Engineer: The target is a bacterial TetR-family transcriptional regulator: MTNTKDLRYVRTEEAIRKAFMDLVGETPIASITASAVCRRAGISRNAFYLHHASVSDLYAAMVGELVNDVRTESLSSAERRASTGADDAFYESIVMSLARHENLLRALLPSDDGSLAKCLADGIEAAFIEAALHFGERGGSFEHQLHCAYAAWALVGFASRWIADTDRPLPEGLETFQELHESAVNASVRFLM

The starting binder is a nanobody: EVQLQASGGGLVQAGGSLRLSCAASGRISYSYLMAWFRQAPGKEREFVTAIHWVTGRASYTDSVKGRFTISRDNAKNTVYLEMNSLKPEDTAVYYCATVMEVYNKKTKKFEPYLYWGQGTQVTVSS

Folding the sequences together gives this model.
């Protein structure tokens, strides 16, 4: 079954998300109203509420999707490593999960006061800890948690810097990320496993 | 690549109930939304209900509110549509669909796609 882009329900959801991300670039998130999103998206209030209960719920859903993608990729990558012994794609998978949400990150990170970055890093760290506990031999130690925290903050720092300094798509940075972290981060990943 | 398989349709009398299933294979975890659409003979395909994979929030078109319930089982990659108090007007082919972000190697960007399952026939007799 091939994809089509022309169903009203799907177009409305995409329009809502685009309108929200545009408004974030113009207005503090706390000030964004459903009315403003609807005006920007060219939709009725009823259409908005068919999709989301509030702007706050829209925001929470979009961030939750990002954190869930990282969690799922961490577990899947750890499972592949456990079954095959190969770990060379682990960080590629995680970077690609961030890249799936690149539009959101580009909308939110430039104006972030640090609270979003911390939310992302905490979520990523928790996901790495969960994955390591399920599939790793070193789960639960203080040293294990430090490795997870290091890896999580390295990813957030990389993505934040990339977004701040270039309009190039985030996946174009993967080779640079791997080179920067190959020796130090690979040792951390192997320690976690 | 995701594949969706809808099942559970059939013939039922007005006032009756049916439960549809939509099983996903592949990387459904990249999806944030699963939806049901329906198409009656000679009409356009229309939205029925949707559920958000992460939050579990459901939305319903007005004509089915209170009668239909969508739910998910993330462990089975399956979405269910419980249809109660069925009316002849609910007769249609029911399709499940999802929106997925797919990586384009040439642009190095993710692009949204709508994926459709095979339809399942629901017939409500008077």
């Amino acid at each position: 079954m091939t994809n089509t882009k022309d169903l009203r329900y799907v177009r409305t959801e995409e329009a809502i998300r685009k309108a929200f991300m545009d408004l974030v670039g113009e207005t503090p998130i706390a000030s964004i109203t459903a009315s403003a999103v609807c005006r920007r998206a060219g939709i009725s209030r009823n259409a908005f509420y068919l999709h989301h209960a509030s702007v706050s719920d829209l925001y929470a859903a979009m961030v939750g999707e990002l954190v869930n993608d990282v969690r799922t990729e961490s577990l899947s990558s750890a499972e592949r490593r456990a079954s095959t012994g190969a770990d060379d794609a682990f960080y590629e998978s995680i970077v690609m999960s961030l890249a799936r949400h690149e539009n959101l990150l580009r909308a939110l990170l430039p104006s972030d006061d640090g609270s979003l970055a911390k939310c992302l890093a905490d979520g990523i760290e928790a996901a790495f800890i969960e994955a390591a506990l399920h599939f790793g031999e070193r789960g639960g130690s203080f040293e294990h948690q430090l490795h997870c925290a290091y890896a999580a903050w390295a990813l957030v720092g990389f993505a934040s810097r990339w977004i701040a300094d270039t309009d190039r798509p985030l996946p174009e940075g993967l080779e640079t990320f791997q080179e920067l972290h190959e020796s130090a981060v690979n040792a951390s990943v192997r320690f976690l496993m | 690549e995701v594949q969706l398989q809808a099942s559970g349709g059939g013939l039922v009398q007005a006032g009756g109930s049916l439960r549809l299933s939509c099983a996903a294979s592949g990387r459904i975890s990249y999806s944030y939304l699963m939806a049901w659409f329906r198409q009656a003979p000679g009409k356009e395909r229309e939205f029925v209900t949707a559920i958000h994979w992460v939050t579990g929030r459901a939305s319903y078109t007005d004509s089915v509110k209170g009668r239909f319930t969508i739910s998910r089982d993330n462990a089975k990659n399956t979405v269910y549509l419980e249809m109660n108090s069925l009316k002849p007007e609910d007769t249609a082919v029911y399709y499940c669909a999802t929106v997925m972000e797919v990586y384009n190697k040439k642009t190095k960007k993710f692009e949204p796609y709508l994926y459709w399952g095979q339809g399942t026939q629901v017939t409500v007799s008077s």

How does it sit?

Analyst: All structures and binding outcomes here are computed, so experiments might disagree. Numbering is sequential along each chain, not an antibody scheme. The binder covers a mostly helical surface. Its CDR1 loop lies near target Glu65 and Thr72, CDR2 spans target Tyr9, Leu50 and Ala61, and CDR3 reaches target Val10, Met96 and Arg100. Framework residues meet target Leu7 and Tyr9.

Engineer: Taking the best design so far as the parent, can Phe110Val out-bind it in the predictions?

Analyst: No, it falls far short. In CDR3, Phe110 rests against target Met96, Ala99 and Arg100. The variant has no reliable pose, but valine is probably too small to cover that patch.

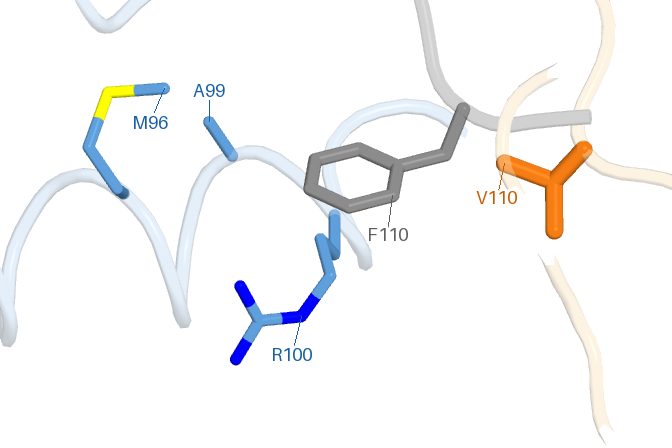
Phe110Val by target Met96, Ala99 and Arg100, with the old side chain gray, the new orange and target residues blue. These views use one predicted model apiece and draw its polar contacts as dashes; only those that persist from model to model count as bonds in the text.

Engineer: What does Glu101Asp do to binding?

Analyst: It enhances predicted binding. This CDR3 residue still leans on target Arg100 and adds a salt bridge, suggesting the shorter acid positions its charge better. Binder Tyr30 also gains contact with target Asp69. This variant becomes the parent.

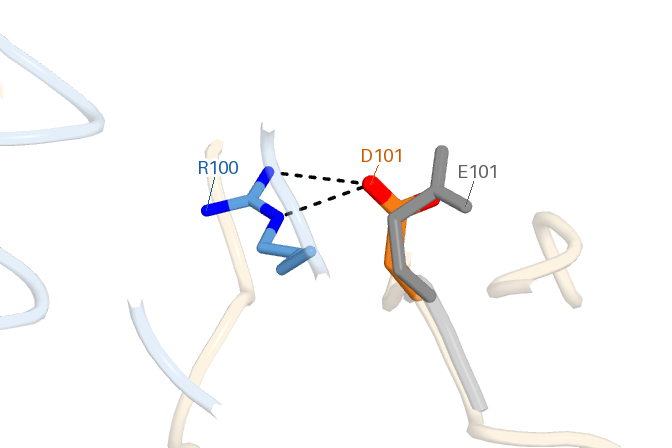
Glu101Asp beside target Arg100.

Engineer: With Tyr30Glu, would the binder hold more firmly?

Analyst: No, less firmly in the model. In CDR1, Tyr30 lies against target Asp69, Ser97 and Arg100, while glutamate only grazes Asp69 and Arg100. Repulsion from Asp69 may outweigh new contacts near the target's N-terminus.

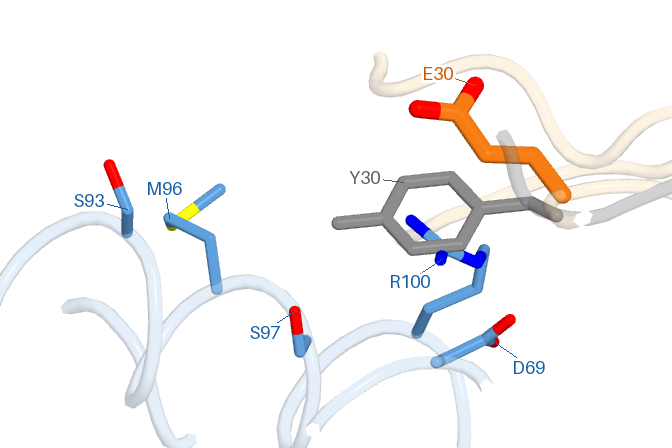
Tyr30Glu near target Asp69, Ser97 and Arg100.

Engineer: Will Tyr32Thr engage the target more strongly?

Analyst: No, it is predicted to engage far less strongly. This CDR1 ring sits against target Arg17 and Glu65. Threonine probably lacks the reach, though the variant's placement is uncertain.

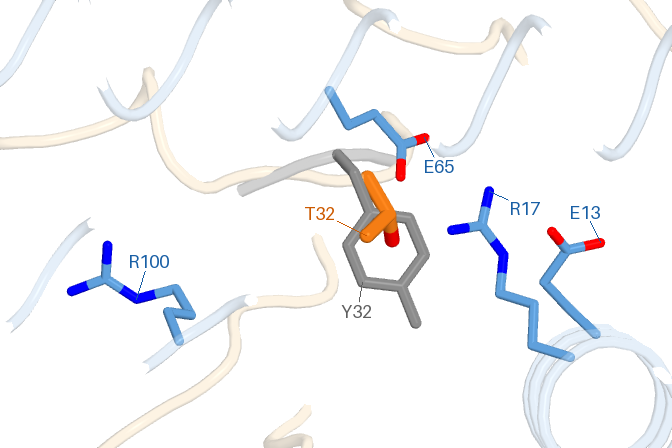
Tyr32Thr near target Arg17 and Glu65.

Engineer: Does Arg57Gly bind more tightly or more loosely than the parent?

Analyst: Much more loosely, by prediction. From CDR2, Arg57 hydrogen-bonds to the backbone of target Tyr49, Leu50 and His51 and touches target His52. Glycine keeps no stable contact, so losing those bonds is the likely cost.

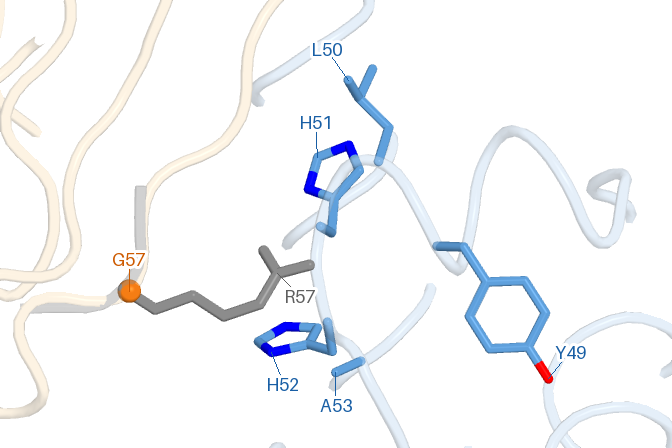
Arg57Gly beside target Tyr49 through Ala53.

Engineer: Which binds more tightly, the parent or a variant with Leu33Tyr and Asp101Glu?

Analyst: The variant does in the model, and becomes the parent. In CDR1, Tyr33 meets target Tyr9 as leucine did. Glu101 keeps touching target Arg100 without the salt bridge, and binder Leu114 gains contact with target Val10. This comparison mixes two replacements, but only Tyr33 now differs from the start, suggesting that its ring suits target Tyr9.

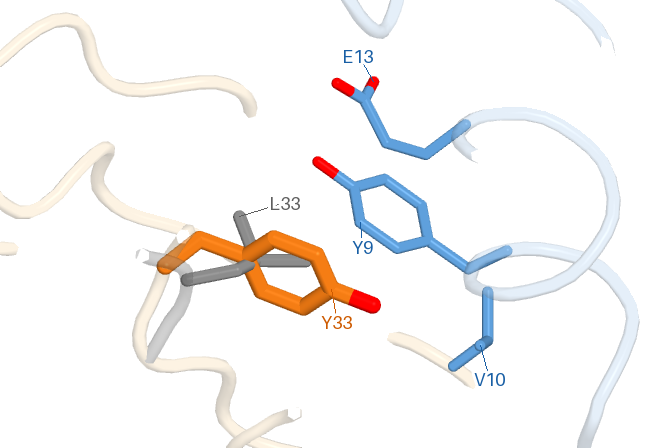
Leu33Tyr near target Tyr9, Val10 and Glu13.

Engineer: Can Leu114Lys out-bind this parent?

Analyst: No, its predicted binding falls far short. In CDR3, Leu114 contacts target Val10. A charge may be unwelcome beside that nonpolar residue, though there is no dependable pose to show it.

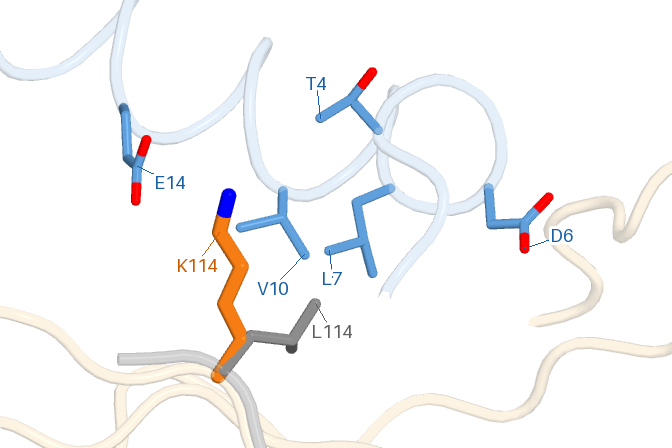
Leu114Lys near target Leu7 and Val10.

Engineer: Summarise the effect of Phe110Glu.

Analyst: Greatly reduced binding is predicted. The ring covering target Met96, Ala99 and Arg100 is gone, and no convincing pose emerges. With valine also faring badly, the site appears to need hydrophobic bulk, even with an arginine nearby.

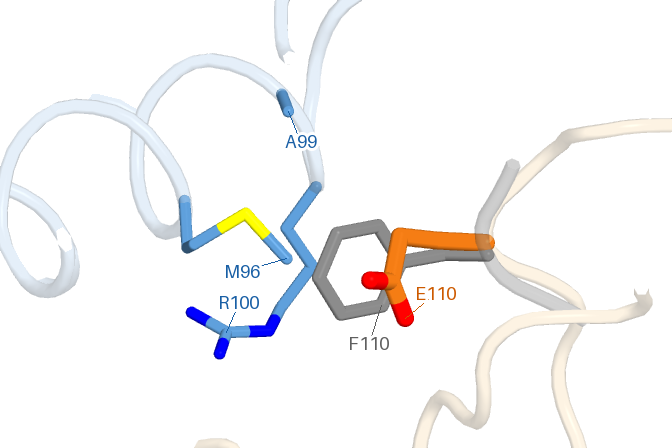
Phe110Glu overlaid on the parent's pose, by target Met96, Ala99 and Arg100.

Engineer: Would Val99His give a firmer hold?

Analyst: No, a weaker one is expected. In CDR3, Val99 nestles against target Val10, whereas histidine merely brushes target Glu14, perhaps being too large and polar. Binder Arg57 also loses its hydrogen bond to target Leu50, although binder Tyr30 gains one to target Glu73.

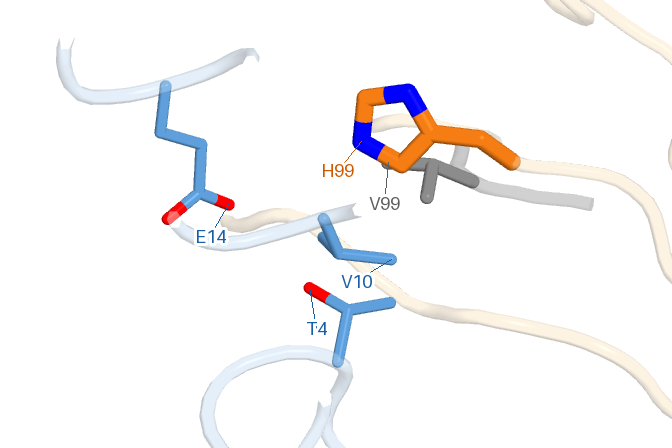
Val99His near target Val10 and Glu14.

Engineer: Will Pro112Asn with Leu114Phe strengthen engagement?

Analyst: No, modelled binding is far weaker. Asn112 hydrogen-bonds to target Glu14, which proline only skimmed, and Phe114 reaches target Leu7 as well as Val10. Elsewhere in CDR3, however, Tyr103 leaves target Pro171, and Lys108 leaves target Pro169 and Glu172. The loop may shift unfavorably, but neither replacement can be blamed alone.

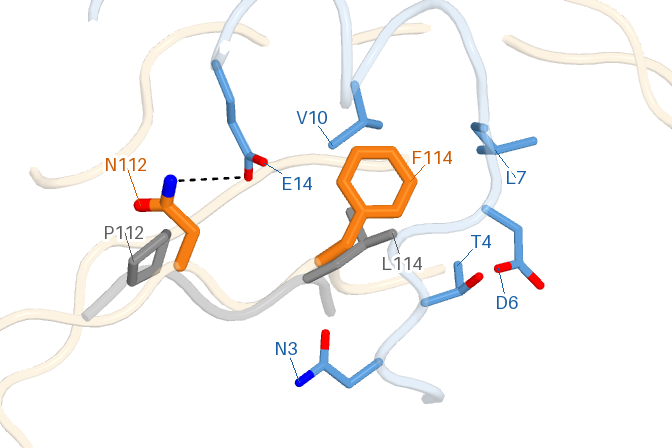
Pro112Asn and Leu114Phe near target Leu7, Val10 and Glu14.

Engineer: Is binding tighter or looser with Glu101Trp?

Analyst: Far looser, the model says. Both side chains contact target Arg100, while binder Arg57 loses its bond to the backbone of target Leu50. The contacts hardly explain so large a drop, though a bulky neutral ring may suit Arg100 less than an acid does.

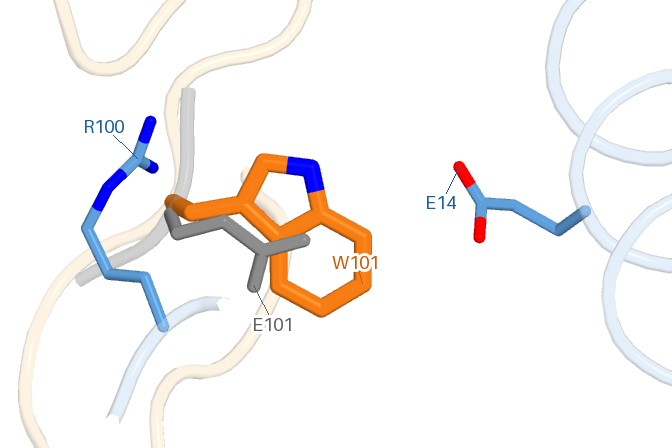
Glu101Trp near target Glu14 and Arg100.

Engineer: Compare Ser29Phe with the parent. Which binds more tightly?

Analyst: Neither; their predictions look equivalent, so the parent stays. This CDR1 position keeps touching target Thr72. Its backbone hydrogen bond to target Asn68 goes, possibly offset by one from binder Tyr30 to target Glu73.

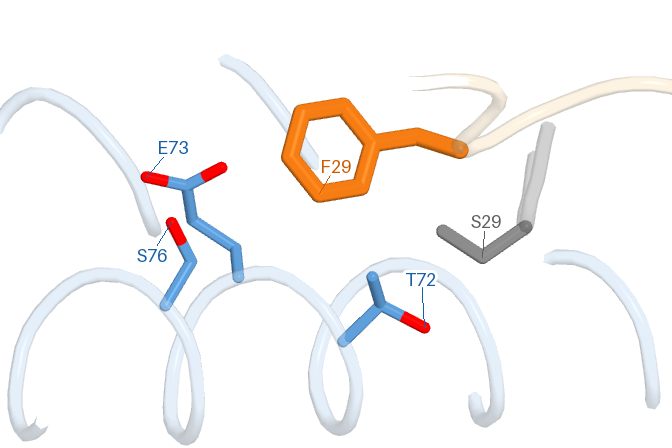
Ser29Phe near target Thr72, Glu73 and Ser76.

Engineer: Can Thr55Asn out-bind the parent?

Analyst: No, it is a predicted tie and is not kept. In CDR2, asparagine retains little of threonine's contact with target Ala61, and Val54 parts from target Gly64. Framework Phe37 gains contact with target Leu7, which may compensate.

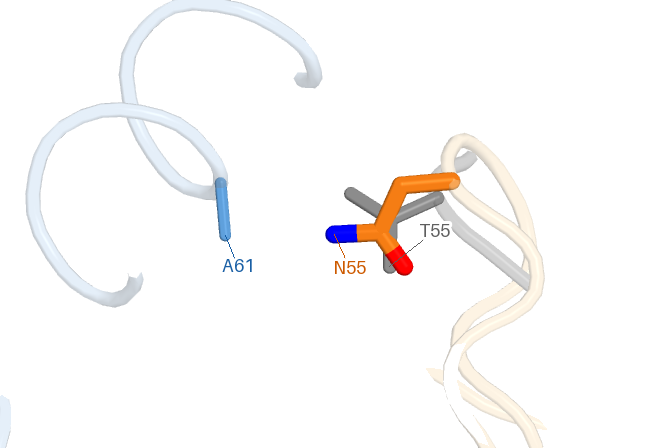
Thr55Asn beside target Ala61.

Engineer: What is the consequence of Tyr30Gly?

Analyst: Enhanced binding is predicted, and it carries forward. The ring's contacts with target Asp69 and Arg100 give way to a hydrogen bond from glycine's backbone to Asp69. Along CDR1, Ile28 now meets target Thr72, while Ser29 and Tyr32 hydrogen-bond to target Glu73 and His101, respectively. Binder Ser29, Tyr32 and Leu114 lose their respective contacts with target Thr72, Arg17 and Val10. Glycine plausibly lets the loop resettle without introducing glutamate's charge.

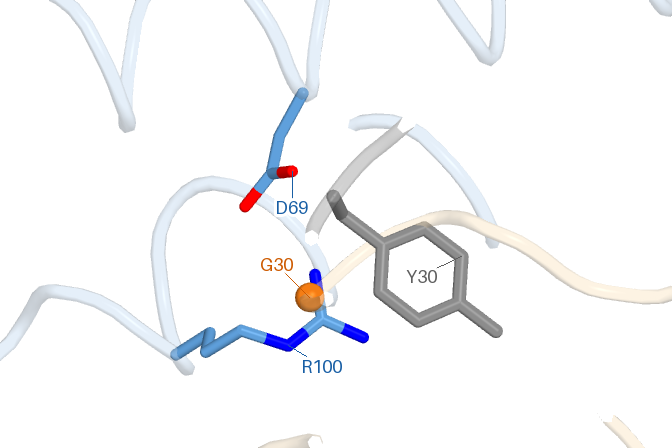
Tyr30Gly near target Asp69 and Arg100.

Engineer: With Tyr33Trp and Leu114Met, would the binder hold more firmly?

Analyst: No, less firmly, as computed. Position 33 trades target Tyr9 for Val10. Met114 contacts target Thr2 and Val10, where leucine only grazed Leu7 and Val10. Binder Ser59 loses its hydrogen bond to target Tyr9, and binder Pro112 leaves target Glu14. Disruption around Tyr9 may matter, but the two replacements' effects cannot be separated.

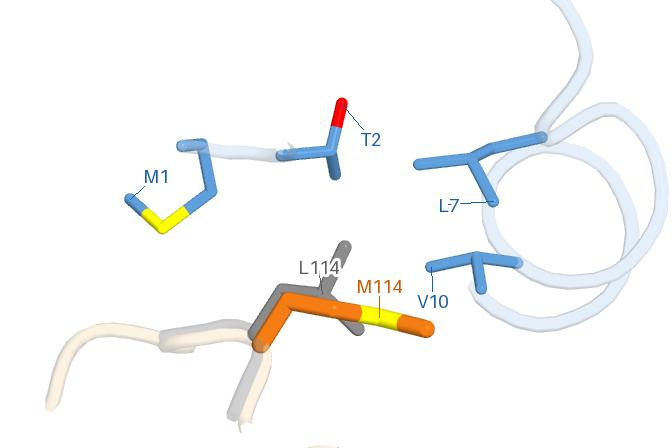
Leu114Met near target Thr2, Leu7 and Val10.

Engineer: Which design is best overall?

Analyst: The one carrying Tyr30Gly and Leu33Tyr, with a confidently modelled interface and far better predicted binding than the start: EVQLQASGGGLVQAGGSLRLSCAASGRISGSYYMAWFRQAPGKEREFVTAIHWVTGRASYTDSVKGRFTISRDNAKNTVYLEMNSLKPEDTAVYYCATVMEVYNKKTKKFEPYLYWGQGTQVTVSS

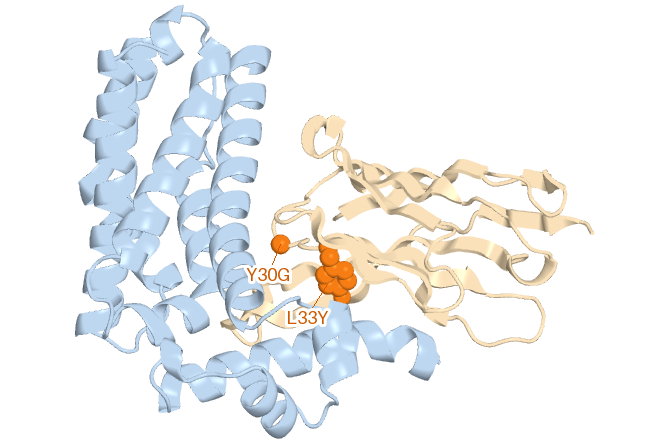
The final complex, with the target pale blue, the binder pale orange, and Tyr30Gly and Leu33Tyr as orange spheres.

Engineer: What does this target want from a binder?

Analyst: The predictions favor aromatic binder residues at three sites: Phe110 on target Met96, Ala99 and Arg100, Tyr32 by target Glu65, Asp69 and His101, and Tyr33 against target Tyr9. They also favor Arg57 bonding to the target backbone at residues 49 to 51, an acid at 101 beside target Arg100, compact Val99 against target Val10, and Gly30 offering its backbone to target Asp69.

Binder positions 29 and 55 tolerate the replacements tried, and leucine remains the best-supported choice at 114. The predictions argue against shrinking binder residues 32, 57 or 110, placing glutamate at 30 or 110 or lysine at 114, and adding larger rings at 99 or 101.